Scientist: How does a small helical binder cover a surface where greasy side chains lie among charged ones, without burying a charge unpaired? The target is an HTH araC/xylS-type domain-containing protein from an unclassified Acidovorax, possibly just one domain of it.

Target sequence: MACANDVRAWLDSAVPLLADALPLDRSAADPIPTKAVRMLIEGVRSAVLGGEQTVSGLARHCAVSRERVHRVLRQWLGMAPREYLRAVRLLRAKQLVMNGEPVASVAAECGFSDQAHFTRWFRRTFGYTPGDLVRAMSRDAERDQAASIK

Starting minibinder, 93 residues: NVLEALAFAVAKPGSPEGKKKLYSLLENFPKIKEEKIRSLILIATGKLSKHFSKEELQKIADLLSEIALKSSPEEQAKVLKTLMKVAKTMNSQ

Here is the predicted structure of the unmutated complex.
């Protein structure tokens, strides 16, 4: 059993063919984000969950330029700010639907002005619509109730 | 163990056995204490996504979203990056 400290070395040495099929970076190529970068990522996430919906608002909340928000999110997260904003909001929306909140209310609460737009991005992200999720949850609840009677 | 499951999933991408190992790693993700191993699982999941069907990618997206909801803000961002890559692959099929 390999030690956790050997994970990268194990992958590099034990499975050389994986470099072609799964190009893992064999060096510490991704720099460790500084404390300032980590705090910025946390601040951006906090602002989004607090209702911020624009890159300008994110930059203002974090007291940095819009360009710095763009650069940090692209470099460290590989995502444009609008993509990150949408991903955080959709994740929260899924949580709220799973908690039983009505889909129409969830779209508005998560900052989507248009339910069709919300549904389209939800499907693009998770592979099914919010309505599909609700129906799947209802089937699981019925199945769980039936199993507990047995 | 975790390291063997990861090596297997990466070595046999697209095989039923390799896919099963990856699902198990994601299902047990919160129990994996070493941050470096968790990060490698996320990187591998994103890179291996092209070997999964649309329906299988839906399952992976569900597992990633469960992980993201329970993650610290910094780790959540890494999980969302992987989720977006999985989503992009799923939509290109």

Colleague: Every structure and outcome here is computed by prediction, not measured.

Scientist: The first step is Ala87→Pro in binder helix 5, where alanine rests against target Thr125. Would that impair recognition?

Colleague: Yes, predicted recognition suffers, so alanine stays. Proline makes no lasting target contact and, lacking a backbone amide hydrogen, probably disturbs the helix.

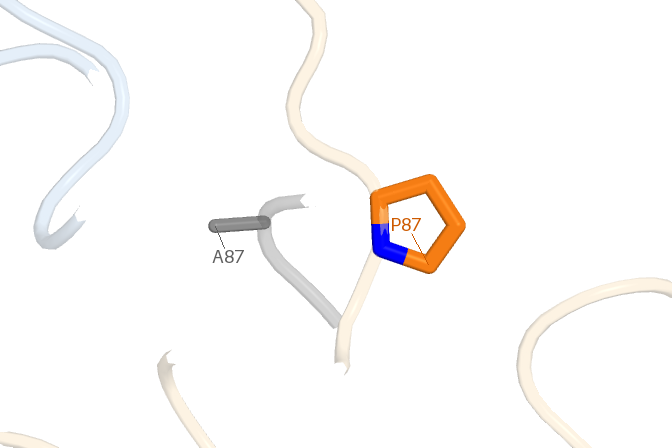
Ala87→Pro, with the old binder overlaid on the new pose, the old side chain gray and the new orange; target residues, otherwise blue, are too distant to appear. Only one of the repeated predictions is pictured each time, with dashes for its possible hydrogen bonds; the text counts only contacts that most of the models share.

Scientist: Next is Lys36→Gln/Ser65→Leu/Leu83→Phe. Lys36 has no steady partner, Ser65 hydrogen-bonds to target Lys94, and Leu83 meets target Thr125. Does the hold loosen?

Colleague: Yes, the predicted hold is greatly reduced. No reliable bound arrangement emerges, so contacts cannot explain the loss or single out an edit.

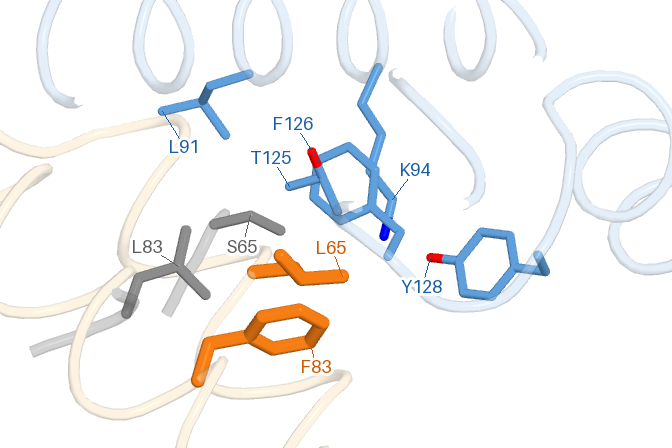
Ser65→Leu/Leu83→Phe near target Lys94, Thr125 and Phe126.

Scientist: Take Leu48→Tyr/Glu74→Phe/Gln76→Phe. Leu48 lacks a regular contact, Glu74 touches target Arg38, and Gln76 hydrogen-bonds to target Arg45 while touching Leu91. Stronger or weaker?

Colleague: Neither; predicted binding is about level with the start, which we keep. Tyr48 meets target Ala21, Phe74 meets Pro33, Ile41 and Trp76, and Phe76 spans Arg45, Tyr84, Val88 and Leu91. Added nonpolar contact may offset the lost hydrogen bond.

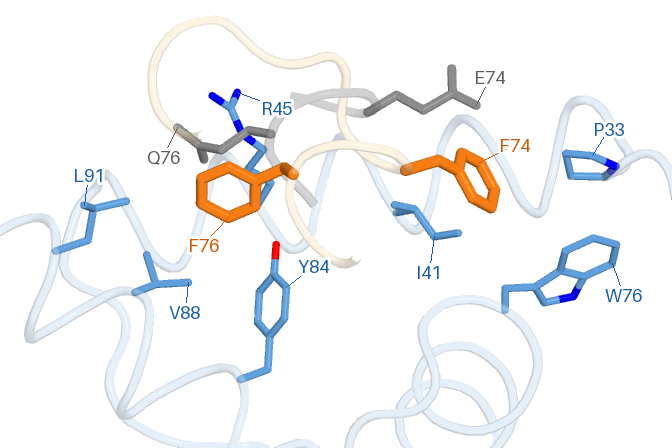
Glu74→Phe/Gln76→Phe among target Ile41, Arg45, Trp76 and Tyr84.

Scientist: In Lys47→Arg/Asp62→Glu/Gln76→Val, Lys47 starts unengaged, Asp62 pairs with target Lys94 and hydrogen-bonds to Tyr128, and Gln76 has its Arg45 bond. Recognition would suffer, true?

Colleague: True, the predicted loss is large. Arg47 reaches target Ala21 and Glu62 keeps both polar links, but Val76 only grazes target Leu91. Valine, short and poorly suited to helices, is the likeliest cause, though it isn't tested alone.

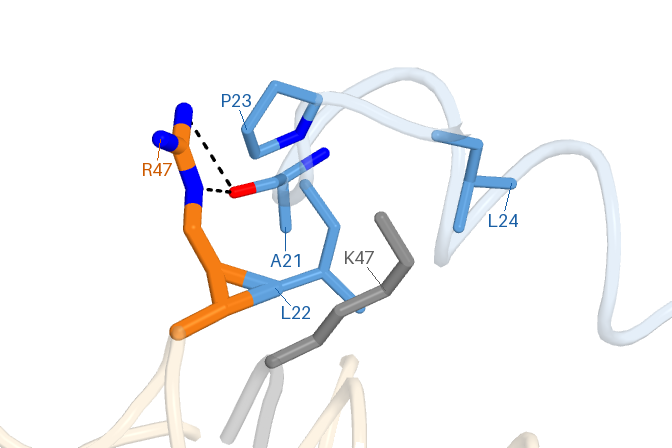
Lys47→Arg beside target Ala21, Leu22, Pro23 and Leu24.

Scientist: Binder Ala11 just brushes target Val15. Does Ala11→Asp reduce the hold?

Colleague: No, the modelled hold is essentially unaffected, and alanine stays. Aspartate finds no stable partner, so its charge probably remains in water.

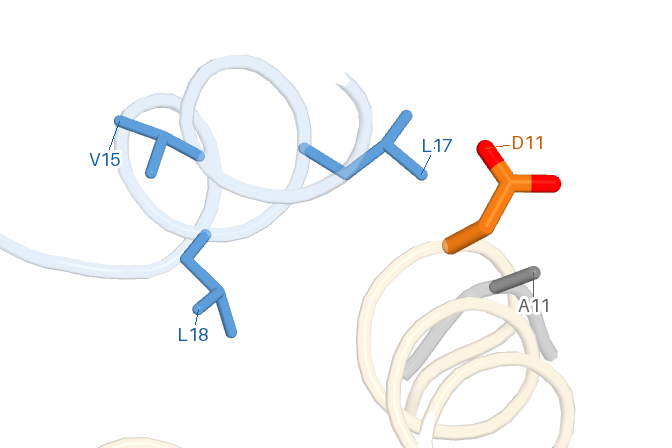
Ala11→Asp near target Val15, Leu17 and Leu18.

Scientist: Lys36→Arg/Gln76→Ala/Asn91→Ser replaces an unengaged lysine and the hydrogen-bond partners of target Arg45 and the Arg124 backbone. Is it stronger or weaker?

Colleague: Weaker, by prediction. None of the new residues keeps a target contact, and the binder shifts. Shortening two polar side chains plausibly removes anchors, though their shares can't be separated.

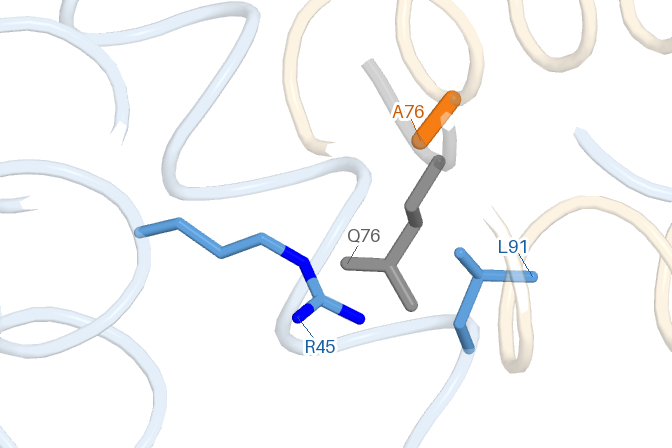
Gln76→Ala with target Arg45 and Leu91.

Scientist: Pro73, in binder helix 5, lies against target Glu42 and Arg45. Would Pro73→Ala impair recognition?

Colleague: No, predicted recognition improves, making this the best design so far. Ala73 keeps both neighbours and adds target Ile41. Removing the proline ring may let the helix settle against that nonpolar side chain.

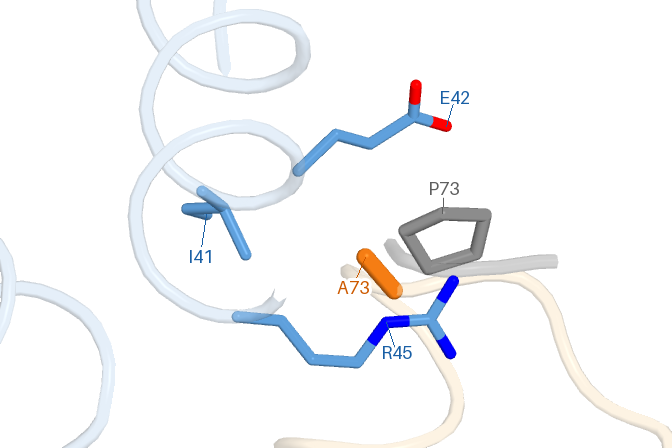
Pro73→Ala with target Ile41, Glu42 and Arg45.

Scientist: Carrying Ala73 forward, does Lys36→Arg alone loosen the hold? That lysine still has no steady partner.

Colleague: No, the computed hold hardly moves, so lysine stays. Arginine merely skims target Val7, apparently adding little with the same charge.

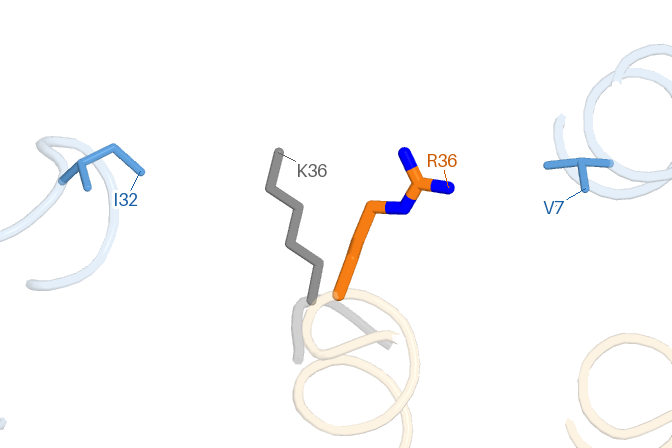
Lys36→Arg near target Val7 and Ile32.

Scientist: Consider Ala7→Phe/Ala11→Met/Gln58→Phe. Ala7 now grazes target Trp10 and Ala14, Ala11 grazes Leu17, and Gln58 hydrogen-bonds to the Gly127 backbone. Stronger or weaker than the best design so far?

Colleague: About on par in predicted binding, so it isn't kept. Phe7 covers target Trp10 and Leu18, Met11 brushes Trp10, and Phe58 meets Tyr128 and Ala136. The binder shifts and its Asp62 loses the Tyr128 hydrogen bond, so gains and losses may cancel.

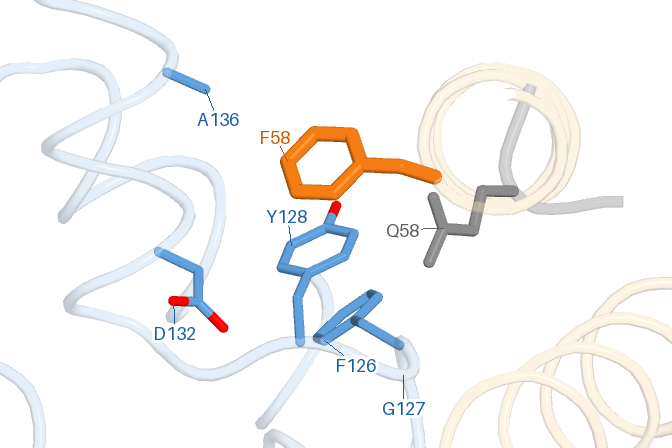
Gln58→Phe near target Gly127, Tyr128 and Ala136.

Scientist: For Leu6→Pro/Leu40→Phe/Leu69→Glu, only Leu69 currently has steady contacts, with target Leu91 and Gln95. Recognition would be impaired, true?

Colleague: Not true; predicted recognition stays steady, and the edits are set aside. In a shifted pose, Phe40 reaches target Leu11 and Leu22, Glu69 keeps leucine's neighbours, and Pro6 remains unengaged. Glutamate's methylene groups may stand in for part of leucine.

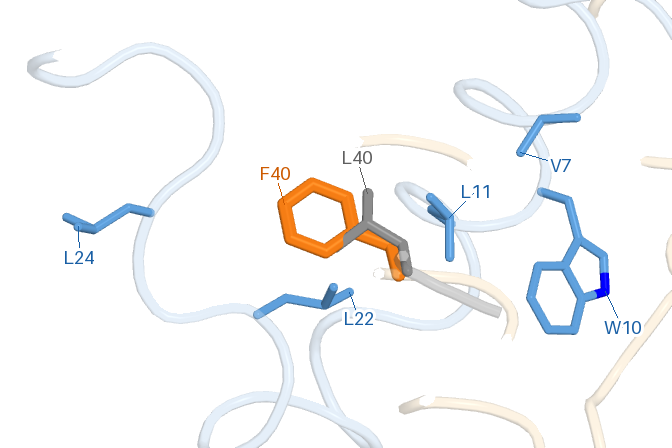
Leu40→Phe among target Trp10, Leu11 and Leu22.

Scientist: Does Leu69→Gln alone, at that contact with target Leu91 and Gln95, reduce the hold?

Colleague: No, the expected hold is much the same, and leucine stays. Gln69 still touches target Leu91, suggesting this position accepts a polar tip.

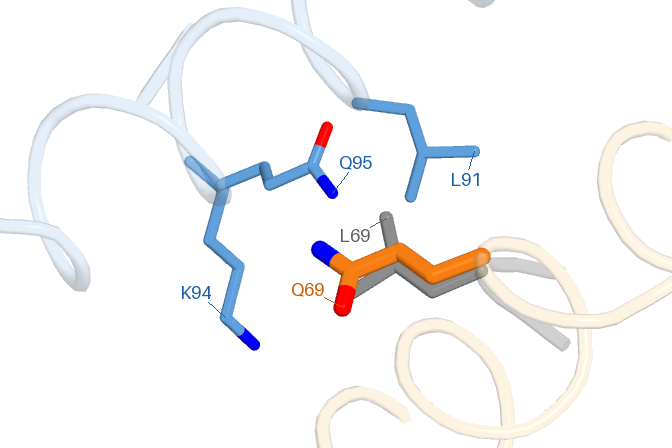
Leu69→Gln beside target Leu91, Lys94 and Gln95.

Scientist: Now Glu74→Phe/Ala77→Gly/Met84→Leu. Glu74 touches target Pro33 and forms a salt bridge with Arg38, Ala77 meets target Leu77, and Met84 contacts target Glu83, Ala87 and Thr125. Stronger or weaker?

Colleague: Stronger, as modelled, and all three join the best design so far. Phe74 nestles among target Pro33, Ile41, Trp76 and Leu77. Gly77 lightly touches target Leu77, Met79 and Tyr84, while Leu84 keeps Glu83. Burying a ring in that nonpolar patch probably helps, but Phe74 brought no net gain with different companions earlier, so credit belongs to the set.

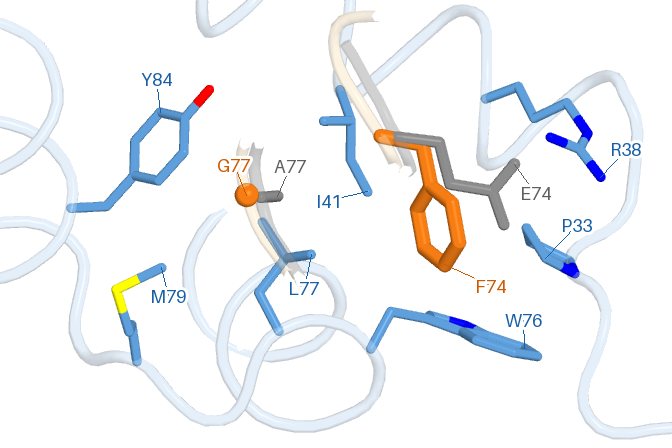
Glu74→Phe/Ala77→Gly among target Pro33, Ile41, Trp76 and Leu77.

Scientist: From there, take Lys36→Leu/Ser65→Tyr/Leu69→Lys. Lys36 now pairs with target Asp30 and touches Ile32, Ser65 hydrogen-bonds to Lys94 and touches Phe126, and Leu69 meets Leu91 and Gln95. Would recognition suffer?

Colleague: No, it is predicted to stay level, and nothing carries forward. Leu36 finds target Ala4, Val7 and Pro31, Tyr65 spreads over Leu91, Lys94, Gln95 and Met98, and Lys69 keeps Gln95. Broader packing may compensate for the lost polar bonds.

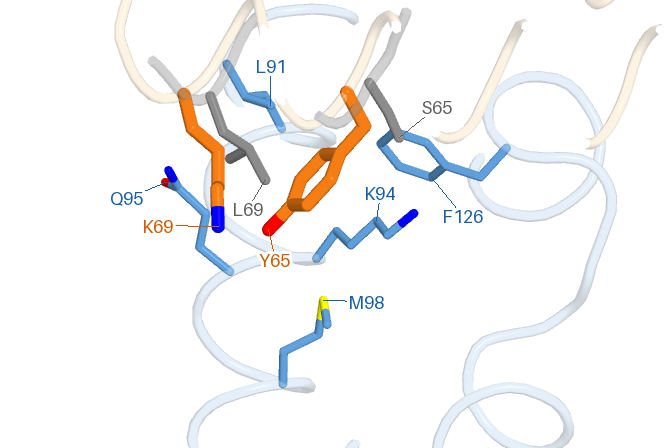
Ser65→Tyr/Leu69→Lys near target Leu91, Lys94, Gln95 and Met98.

Scientist: In Leu3→Met/Lys36→Ser/Leu83→Met, Leu3 starts against target Trp10, Lys36 against Asp30 and Ile32, and Leu83 against Phe126. Does the hold weaken?

Colleague: No, the predicted hold is about unchanged, and the edits aren't kept. Met83 retains target Phe126, while Met3 and Ser36 disengage, suggesting the contacts lost there contribute little.

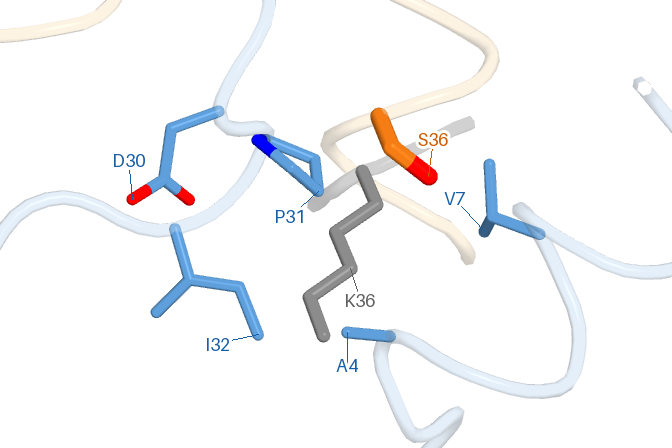
Lys36→Ser near target Asp30, Pro31 and Ile32.

Scientist: What about Leu3→Ala/Phe74→Asn/Leu84→Ile? Leu3 touches target Trp10, Phe74 fills its nonpolar patch, and Leu84 meets target Glu83. Stronger or weaker?

Colleague: Weaker, the prediction says. Ala3 keeps target Trp10, and Ile84 only skims Met79 and Ala87. Asn74 hydrogen-bonds to the target's Arg38 backbone and touches Ile41, but leaves Pro33, Trp76 and Leu77. A small amide probably cannot replace the ring's buried surface, though the other edits may contribute.

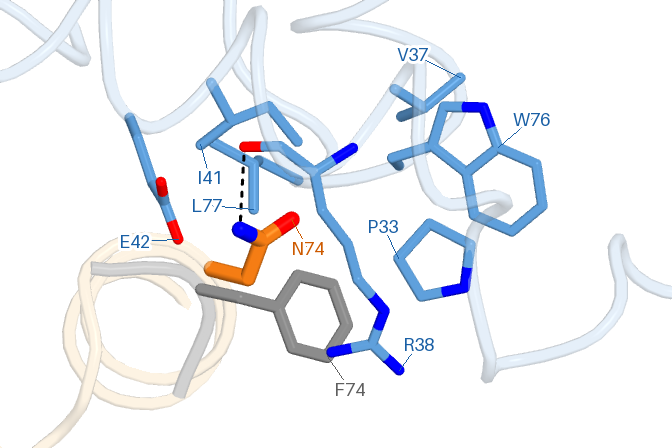
Phe74→Asn with target Pro33, Arg38, Ile41, Trp76 and Leu77.

Scientist: Binder Lys47 now leans on target Ala21. Lys47→Tyr would impair recognition, true?

Colleague: Not true; computed recognition stays steady, and lysine remains. Tyr47 covers target Ala21, Leu22 and Pro23, and the contacts don't explain why that brings no gain.

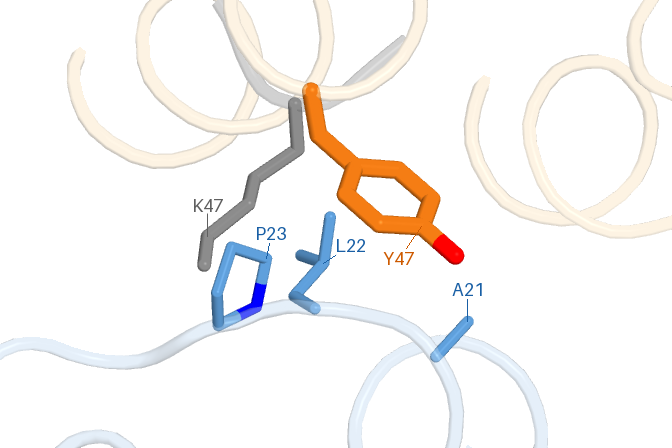
Lys47→Tyr beside target Ala21, Leu22 and Pro23.

Scientist: Which design comes out best overall?

Colleague: The one carrying Pro73→Ala/Glu74→Phe/Ala77→Gly/Met84→Leu, all in helix 5. Its predicted binding is far better than the start's, and its interface is modelled with confidence.

Final sequence: NVLEALAFAVAKPGSPEGKKKLYSLLENFPKIKEEKIRSLILIATGKLSKHFSKEELQKIADLLSEIALKSSAFEQGKVLKTLLKVAKTMNSQ

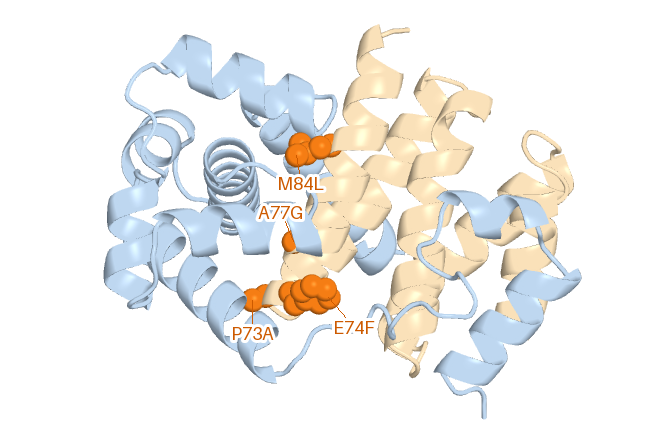
The final complex, with the target pale blue, the binder pale orange and side chains that differ from the start as orange spheres.

Scientist: So what does this target want from a binder?

Colleague: The predictions favor a closely fitted helix 5. The clearest evidence is for alanine over proline at binder position 73, against target Ile41, Glu42 and Arg45. Combined edits suggest an aromatic ring at 74 for target Pro33, Ile41, Trp76 and Leu77, accompanied by binder Gly77 and Leu84. They also suggest a side chain at 76 long enough to reach target Arg45 and Leu91, and perhaps asparagine at 91 for the target's Arg124 backbone.

Binder positions 11, 36, 47 and 69 tolerate some variety, but none of those substitutions brings a predicted gain. The predictions argue against proline at 87 and, less directly, short side chains at 76, a small polar residue at 74, and the combination Lys36→Gln/Ser65→Leu/Leu83→Phe.